# Mutating a minibinder against a DUF7693 domain-containing protein

The target was a DUF7693 domain-containing protein from Gammaproteobacteria.

Target sequence: MPCVSSREAWQCLRDAALGILALDIVARLPDGQIEVHVDGWSLSLLLDGEGLACCTGCQSPDGRQADLEQWHRYGTNPVDHLSIWERDRIEQLLKPIPIPL

Starting binder sequence: SNKSKYTKKELLELLDEVSALMEKRKAELIARGESENAEVPYGPGGGIPGKHVKKVAAFLREQIKKAKSEREALAMGRFLLEIKAALQ

Here is the predicted structure of the unmutated complex.
Amino acid sequence: MPCVSSREAWQCLRDAALGILALDIVARLPDGQIEVHVDGWSLSLLLDGEGLACCTGCQSPDGRQADLEQWHRYGTNPVDHLSIWERDRIEQLLKPIPIPL
Amino acid sequence: SNKSKYTKKELLELLDEVSALMEKRKAELIARGESENAEVPYGPGGGIPGKHVKKVAAFLREQIKKAKSEREALAMGRFLLEIKAALQ
């Protein structure tokens, strides 16, 4: 199967940032990765202390996959296609609801 | 342009201009026989389906109204300029 291009994975993130598609959080991992579902796609997003760093991998609804190794070969991560506003929007969607202090 | 700040009025005017350009491109694609799934240019990463143009414009309008900081407004203005450039 052909791998998922960085553009295809970016389209999922764009649609989530624009409110076209819902972003559902599936898991929050100890290393800062957050697994999400968008319209049948599965994506793993790395959130570090500076914000959304990259997409580490994805799987399309039809079973195509990609990860950092494949996107490195083509030179661009899906997150790199996001504008600053879109990235800030995704970060907002990924944050848990604050617990009052 | 090299603007460092955007007012909400400026953002809404830019959004109106961008929205009109997106609708024009959608209409041109439909006139050529394309479906509403045909992509309208959106930025260097690619387009958005024409069927989403109105929904995206409405969403961005609400986000402009909710914007809380100069940083967010600047990011929105630069984003809209990128979309405009892709449509030209």

Every judgment of binding here came from a predicted interface, so structures and outcomes alike were computed rather than measured.

## Round 1: Phe59Leu

Phe59Leu was predicted to make the binder hold the target far more weakly. From the binder's second helix, the phenylalanine had lain across target Leu18 and Gly19. Leucine reached only Leu18, and although binder Lys55 settled against target Ile20, that apparently did not make up for leaving Gly19 uncovered. The starting design remained the template.

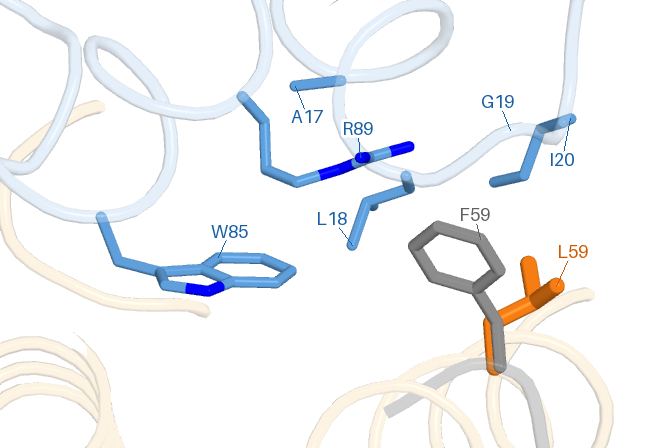
Phe59Leu, with the old side chain in gray, the new one in orange, and target residues including Leu18 and Gly19 in blue. In every panel, a dashed line is a polar contact in that particular model; a bond that most other predictions lack is treated as absent in the text.

## Round 2: Gly45Ala

For Gly45Ala, the call was that predicted binding went up. This binder loop residue kept its backbone hydrogen bond to target Arg7, while the new methyl group nestled against target Trp10 and His81. The gain probably came from burying a little more surface without disturbing the existing bond. Ala45 entered the template.

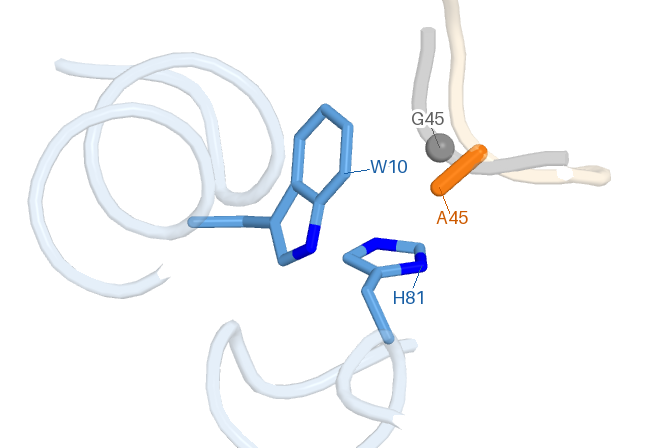
Gly45Ala beside target Trp10 and His81.

## Round 3: Ala75Ile

With Ala75Ile introduced, binding was expected to improve. Alanine, in the binder's third helix, had touched only target Trp85, whereas isoleucine also reached Ile84 and Asp88. The larger hydrophobic side chain seemed to fill space along the target helix that a methyl group had left open. It was carried forward.

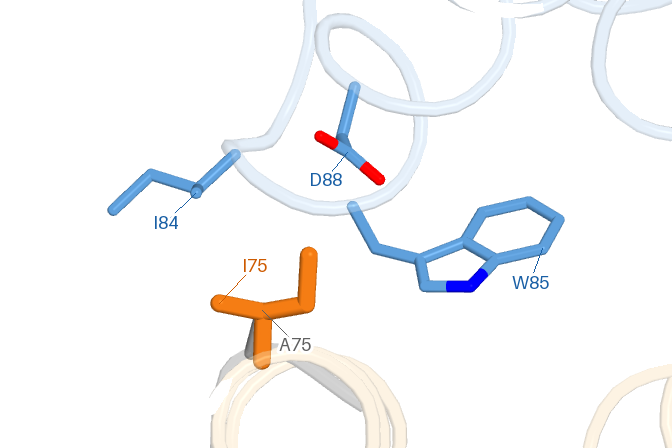
Ala75Ile with target Ile84, Trp85 and Asp88.

## Round 4: Lys55Ser and Phe59Trp

In silico, Lys55Ser with Phe59Trp lowered affinity sharply. In the template's second helix, Lys55 grazed target Gly19 and Ile20, and Phe59 rested on Leu18 and Gly19. The variant could not be placed reliably on the target. Tryptophan may have been too bulky for the site, but its effect could not be separated from that of the serine. Neither was kept.

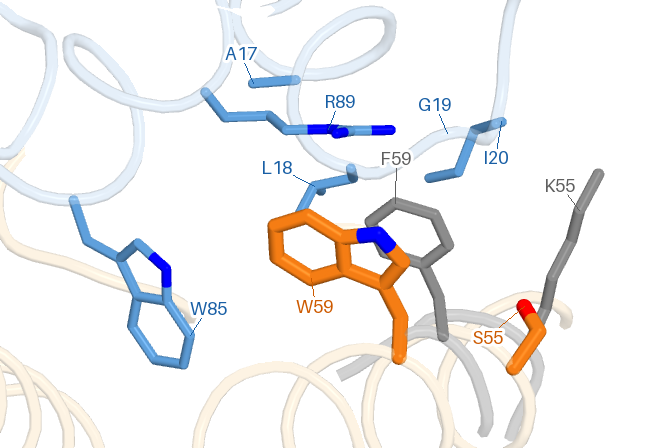
Lys55Ser and Phe59Trp, with target residues including Leu18, Gly19 and Ile20.

## Round 5: Phe59Thr and Phe79Gln

Together, Phe59Thr and Phe79Gln made for a far poorer predicted binder. The pair removed two aromatic rings, one from the second helix over target Leu18 and Gly19, the other from the third helix over target Ser83, Trp85 and Glu86. No trustworthy bound arrangement emerged. Lost packing was a plausible cause, though neither mutation could be blamed alone, and the template stood.

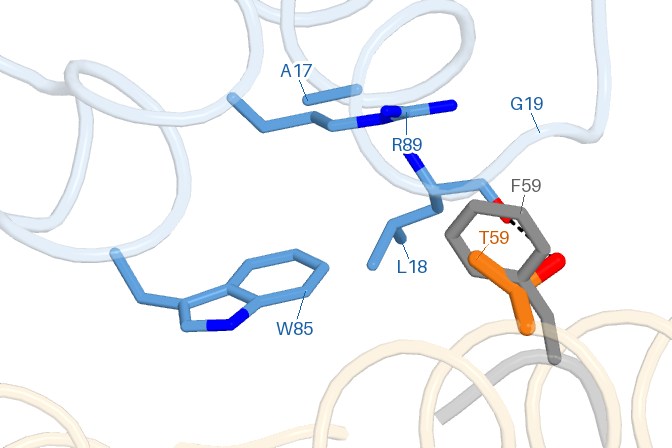
Phe59Thr, with target residues including Leu18, Gly19 and Trp85.

## Round 6: Glu39Asp

The computed verdict on Glu39Asp was that binding stayed flat. This binder loop glutamate had only brushed target Gln11 and Arg14, and the shorter aspartate made no lasting contact. Despite the nearby positive charge, the position seemed to contribute little. The template kept Glu39.

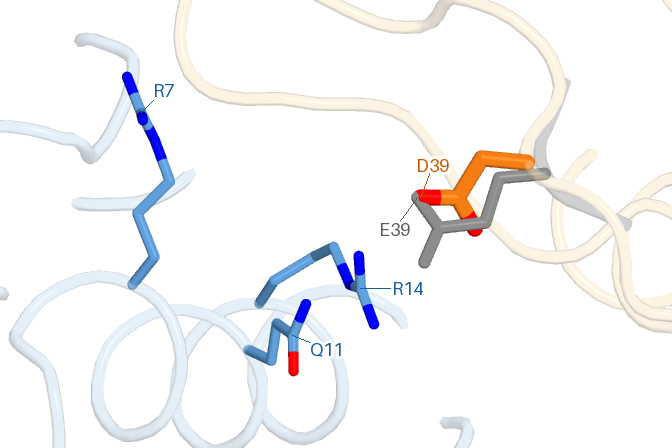
Glu39Asp near target Arg7, Gln11 and Arg14.

## Round 7: Lys55Arg

When Lys55Arg was put into the binder, modelled binding stayed about the same. Lysine had skimmed target Gly19 and Ile20, and arginine leaned more fully on Ile20. Exchanging one long, positive side chain for another at what looked like the rim of the interface brought no evident benefit, so Lys55 stayed.

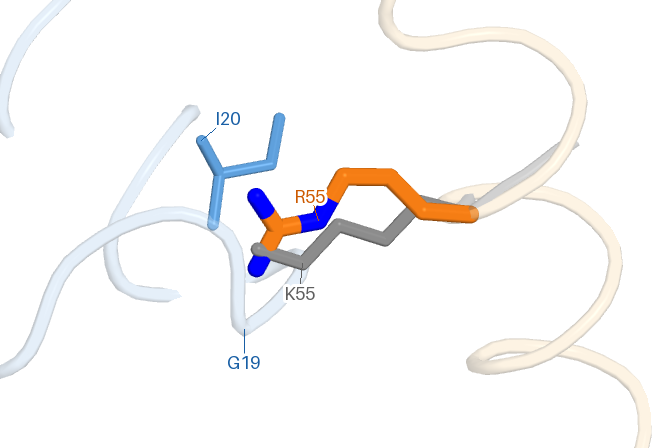
Lys55Arg next to target Gly19 and Ile20.

## Round 8: Gly47Asp and His52Phe

By computation, Gly47Asp with His52Phe cost a great deal of affinity. Binder loop residue 47 kept its backbone hydrogen bond to target Arg14, and residue 52, in the second helix, still lay against target Ile20. Elsewhere, binder Tyr42 lost its packing against target Trp10, while binder Phe79 gained contact with target Leu18. Replacing the glycine may have strained the loop, but the pair did not isolate that effect. Both were dropped.

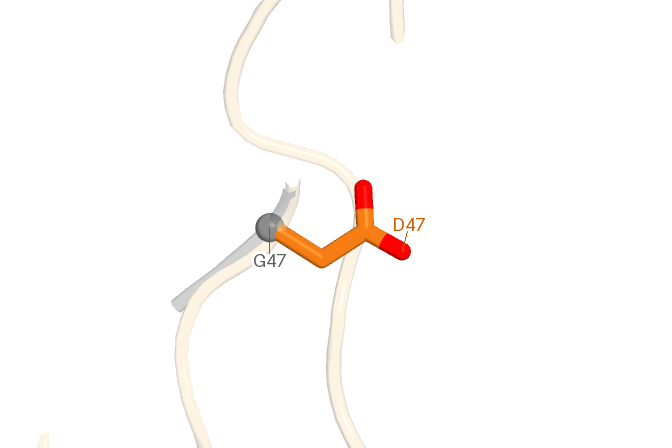
Gly47Asp, with no target residue near enough to be drawn.

## Round 9: Val56Arg

Val56Arg left the binder much worse at binding in the prediction. Valine, in the second helix, had sat against target Leu18 and Ile20, and with arginine there the complex had no dependable geometry. A long, charged side chain was presumably hard to accommodate against two aliphatic residues. The template retained valine.

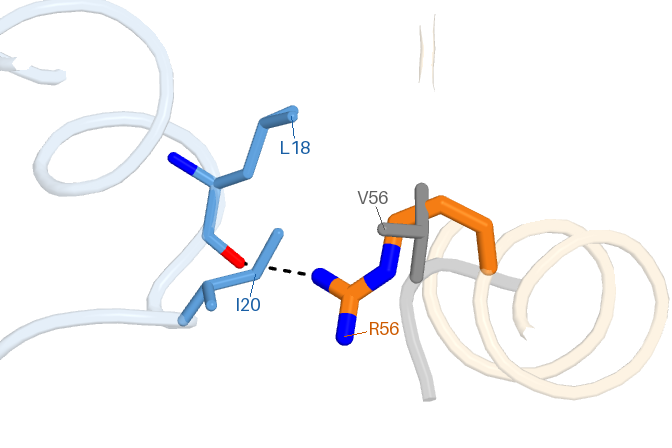
Val56Arg with target Leu18 and Ile20.

## Round 10: His52Ile

The call on His52Ile was no real change in predicted binding. Isoleucine touched target Ile20 more lightly than histidine had, while binder Lys55 made fuller contact with that same residue. The two shifts may have offset each other, and the histidine ring did not appear essential. The mutation was not adopted.

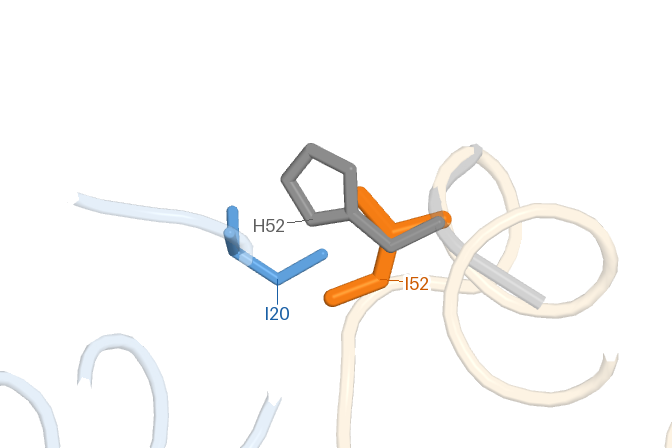
His52Ile beside target Ile20.

## Round 11: His52Asp and Ile75Ala

Once His52Asp and Ile75Ala were introduced, binding was expected to weaken greatly. Aspartate gave up the contact with target Ile20, and alanine withdrew from target Ile84 and Asp88, keeping only Trp85. Undoing the gain of round 3 likely explained part of the loss, and placing a carboxylate near a hydrophobic residue may have added to it. The template was unchanged.

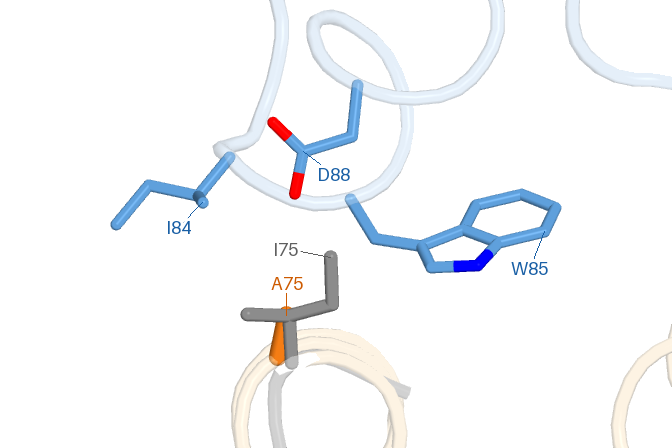
Ile75Ala with target Ile84, Trp85 and Asp88.

## Round 12: Ile48Leu and Ala67Ile

In silico, Ile48Leu with Ala67Ile raised affinity. Both sat in binder loops. Ile48 had pressed against target Arg14, whereas leucine made glancing contacts with Arg14, Leu18 and Ile20. Residue 67 had no consistent contact with the target before or after, and binder Gln63 lost its packing against target Trp85. These contacts did not explain the improvement, and neither mutation could be credited alone. Both joined the template.

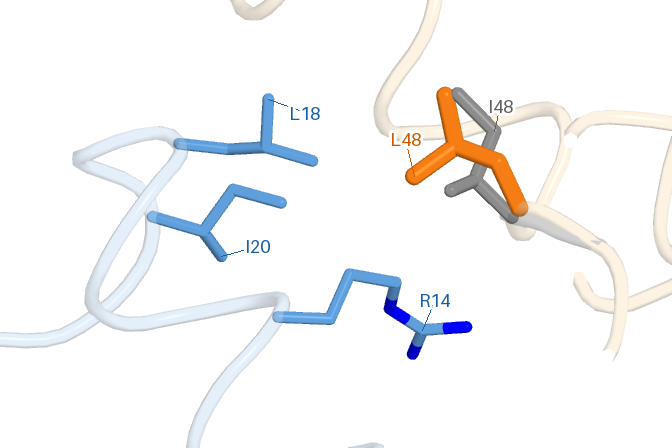
Ile48Leu near target Arg14, Leu18 and Ile20.

## Round 13: Phe79Gln and Glu82Gln

Carrying Phe79Gln and Glu82Gln in its third helix, the design was predicted to bind about as well as before. Phenylalanine had covered target Leu18, Ser83, Trp85 and Glu86. Its replacement stayed against Trp85 and formed a hydrogen bond to Ser83, while binder Phe59 picked up target Arg89. Residue 82 only grazed Ser83 in either form. The new interactions may have compensated for the missing ring, but the pair was not kept.

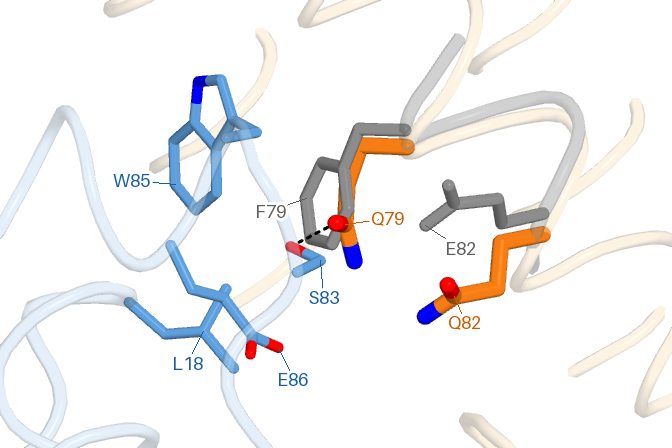
Phe79Gln and Glu82Gln with target Leu18, Ser83, Trp85 and Glu86.

## Round 14: Pro49Gln and Phe59Asn

For Pro49Gln with Phe59Asn, computed binding came out level. The binder's loop proline had made only faint contact with target Arg14, and glutamine made none that persisted. Asparagine replaced the ring's packing against target Leu18 and Gly19 with hydrogen bonds to their backbone. Set beside the leucine of round 1, this suggested that engaging both residues mattered, whether through a flat ring or an amide. The template stayed as it was.

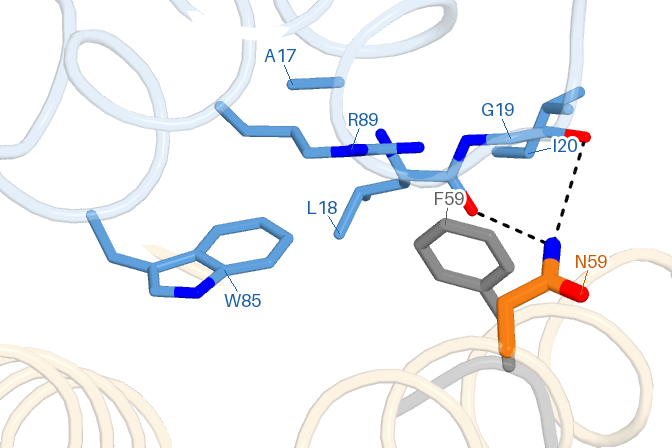
Phe59Asn, with target residues including Leu18, Gly19 and Arg89.

## Round 15: Gly47Glu

With Gly47Glu in the binder, predicted binding weakened severely. Glutamate preserved the backbone hydrogen bond to target Arg14 and even added a salt bridge to target Arg7, but binder Ala45 came away from target Trp10 and His81. As in round 8, an acidic replacement for this glycine coincided with lost packing nearby, suggesting that the loop relied on glycine's small size or backbone freedom. Gly47 was retained.

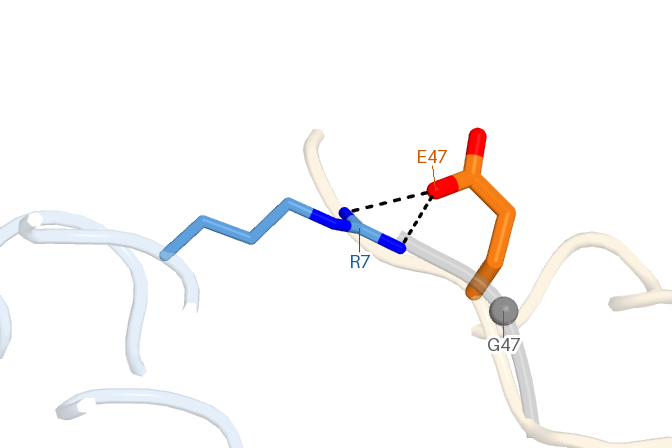
Gly47Glu beside target Arg7.

## Round 16: Arg71Tyr

In the calculation, Arg71Tyr left affinity essentially unaltered. Arginine, in the binder's third helix, had formed a salt bridge with target Asp88, whereas tyrosine merely brushed Ile84 and Asp88. The bridge seemed to be worth little, as is common when water competes for both charges. The template kept Arg71.

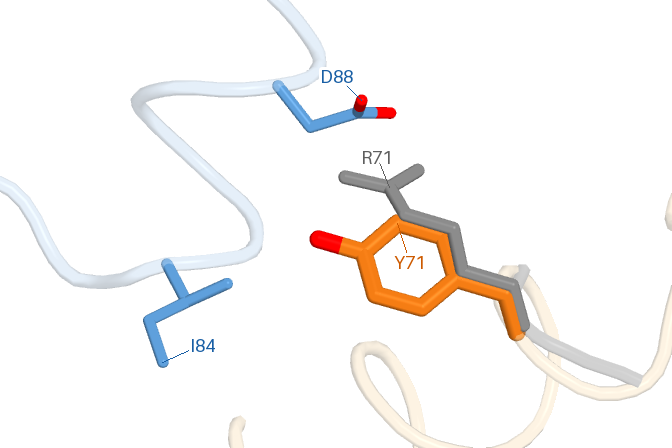
Arg71Tyr with target Ile84 and Asp88.

## Round 17: Phe79Val

Phe79Val was predicted to make the design bind far worse. The phenylalanine had spanned target Leu18, Ser83, Trp85 and Glu86, and the valine variant found no convincing position on the target. Short and branched, valine could presumably offer neither the ring's reach nor the hydrogen bond that glutamine had made. It was discarded.

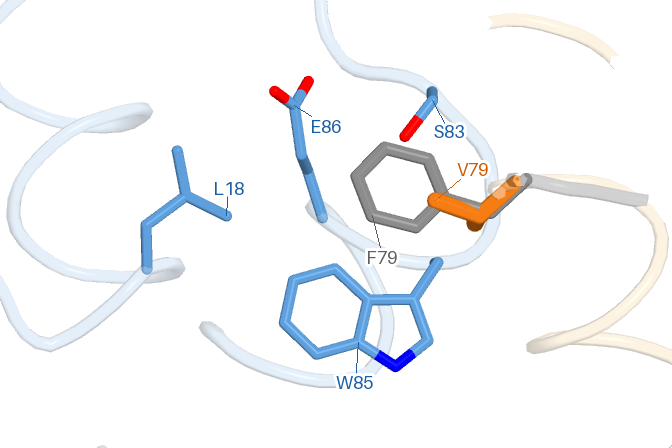
Phe79Val, laid onto the earlier design's pose, with target Leu18, Ser83, Trp85 and Glu86.

## Round 18: Tyr42Phe

The verdict for Tyr42Phe was that modelled binding held steady. This binder loop tyrosine had lain against target Trp10, Arg14, Leu18 and Glu86, with a hydrogen bond to Glu86. Phenylalanine kept only Leu18, while binder Gln63 regained target Trp85. The contacts did not readily explain why so much could be lost at so little cost. Tyr42 remained in the template.

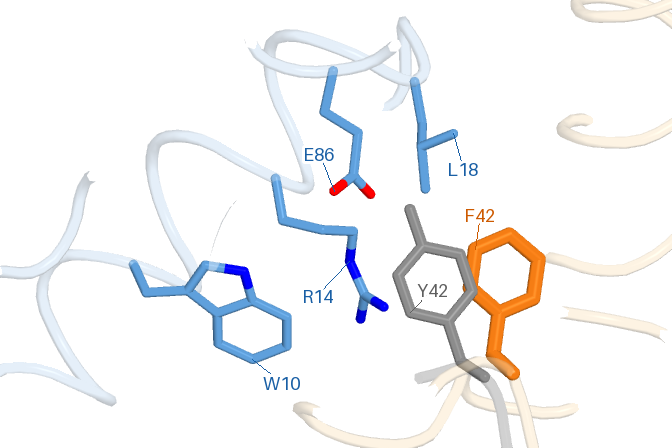
Tyr42Phe with target Trp10, Arg14, Leu18 and Glu86.

## Round 19: His52Gln and Phe79Trp

When His52Gln and Phe79Trp were introduced, binding was expected to fall steeply. Glutamine traded firm contact with target Ile20 for light touches on Asp15 and Ile20. Tryptophan lay against target Ser83 and Trp85 and hydrogen bonded to Ser83, but lost Leu18 and Glu86, and binder Tyr42 slipped off target Trp10. The larger ring may have shifted the interface, although the glutamine could also have contributed. Neither was carried forward.

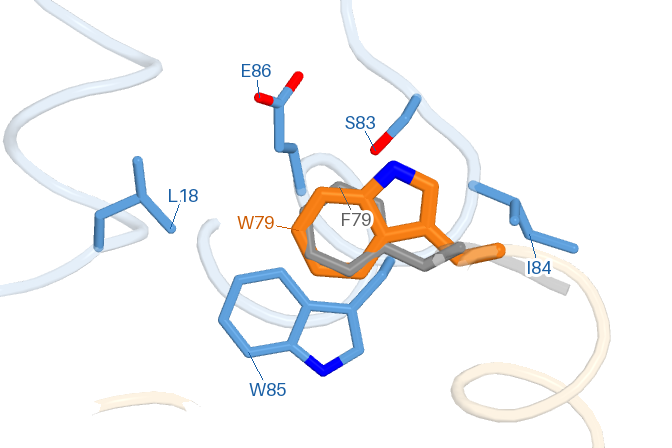
Phe79Trp, with target residues including Leu18, Ser83, Trp85 and Glu86.

## The final design

The best design was the template from round 12, carrying Gly45Ala, Ile48Leu, Ala67Ile and Ala75Ile. Its interface was modelled with confidence, and it was predicted to bind far better than the starting design.

Final binder sequence: SNKSKYTKKELLELLDEVSALMEKRKAELIARGESENAEVPYGPAGGLPGKHVKKVAAFLREQIKKIKSEREALIMGRFLLEIKAALQ

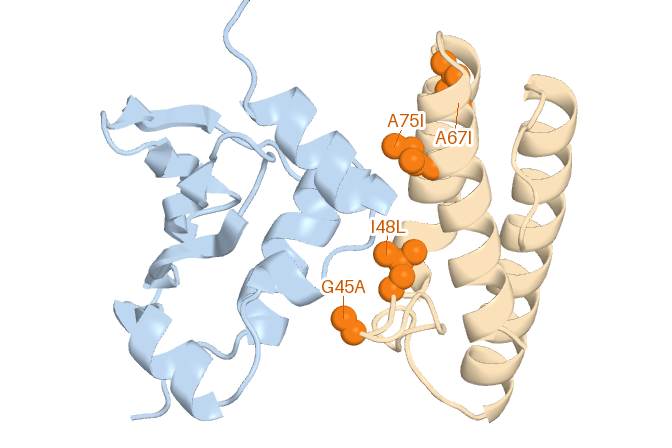
The whole final complex, with the target in pale blue, the binder in pale orange, and side chains that differ from the start as orange spheres.

## What the predictions favored

The predictions favored a binder that covered target Leu18 to Ile20 with one helix, the region around target Trp85 with another, and target Arg7, Trp10 and Arg14 with a loop. In that loop, they preferred alanine to glycine at 45, and glycine at 47. Leu48 and Ile67 were beneficial as a pair, for unclear reasons.

On the binder's helices, they favored a compact hydrophobic residue at 56 and isoleucine over alanine at 75, with the untested Leu60 and Met76 also resting on target Trp85. Phenylalanine suited both 59 and 79, although hydrogen-bonding amides, Asn59 and Gln79, were each tolerated within a double mutation. Single substitutions at binder positions 39, 42, 52, 55 and 71 made little predicted difference.

The changes to avoid were arginine at 56, an acidic residue at 47, and smaller aliphatic residues in place of the rings at 59 and 79. Tryptophan at either ring position appeared only in pairs that fared badly. Overall, close packing and an undisturbed loop seemed to count for more in predicted binding than salt bridges did.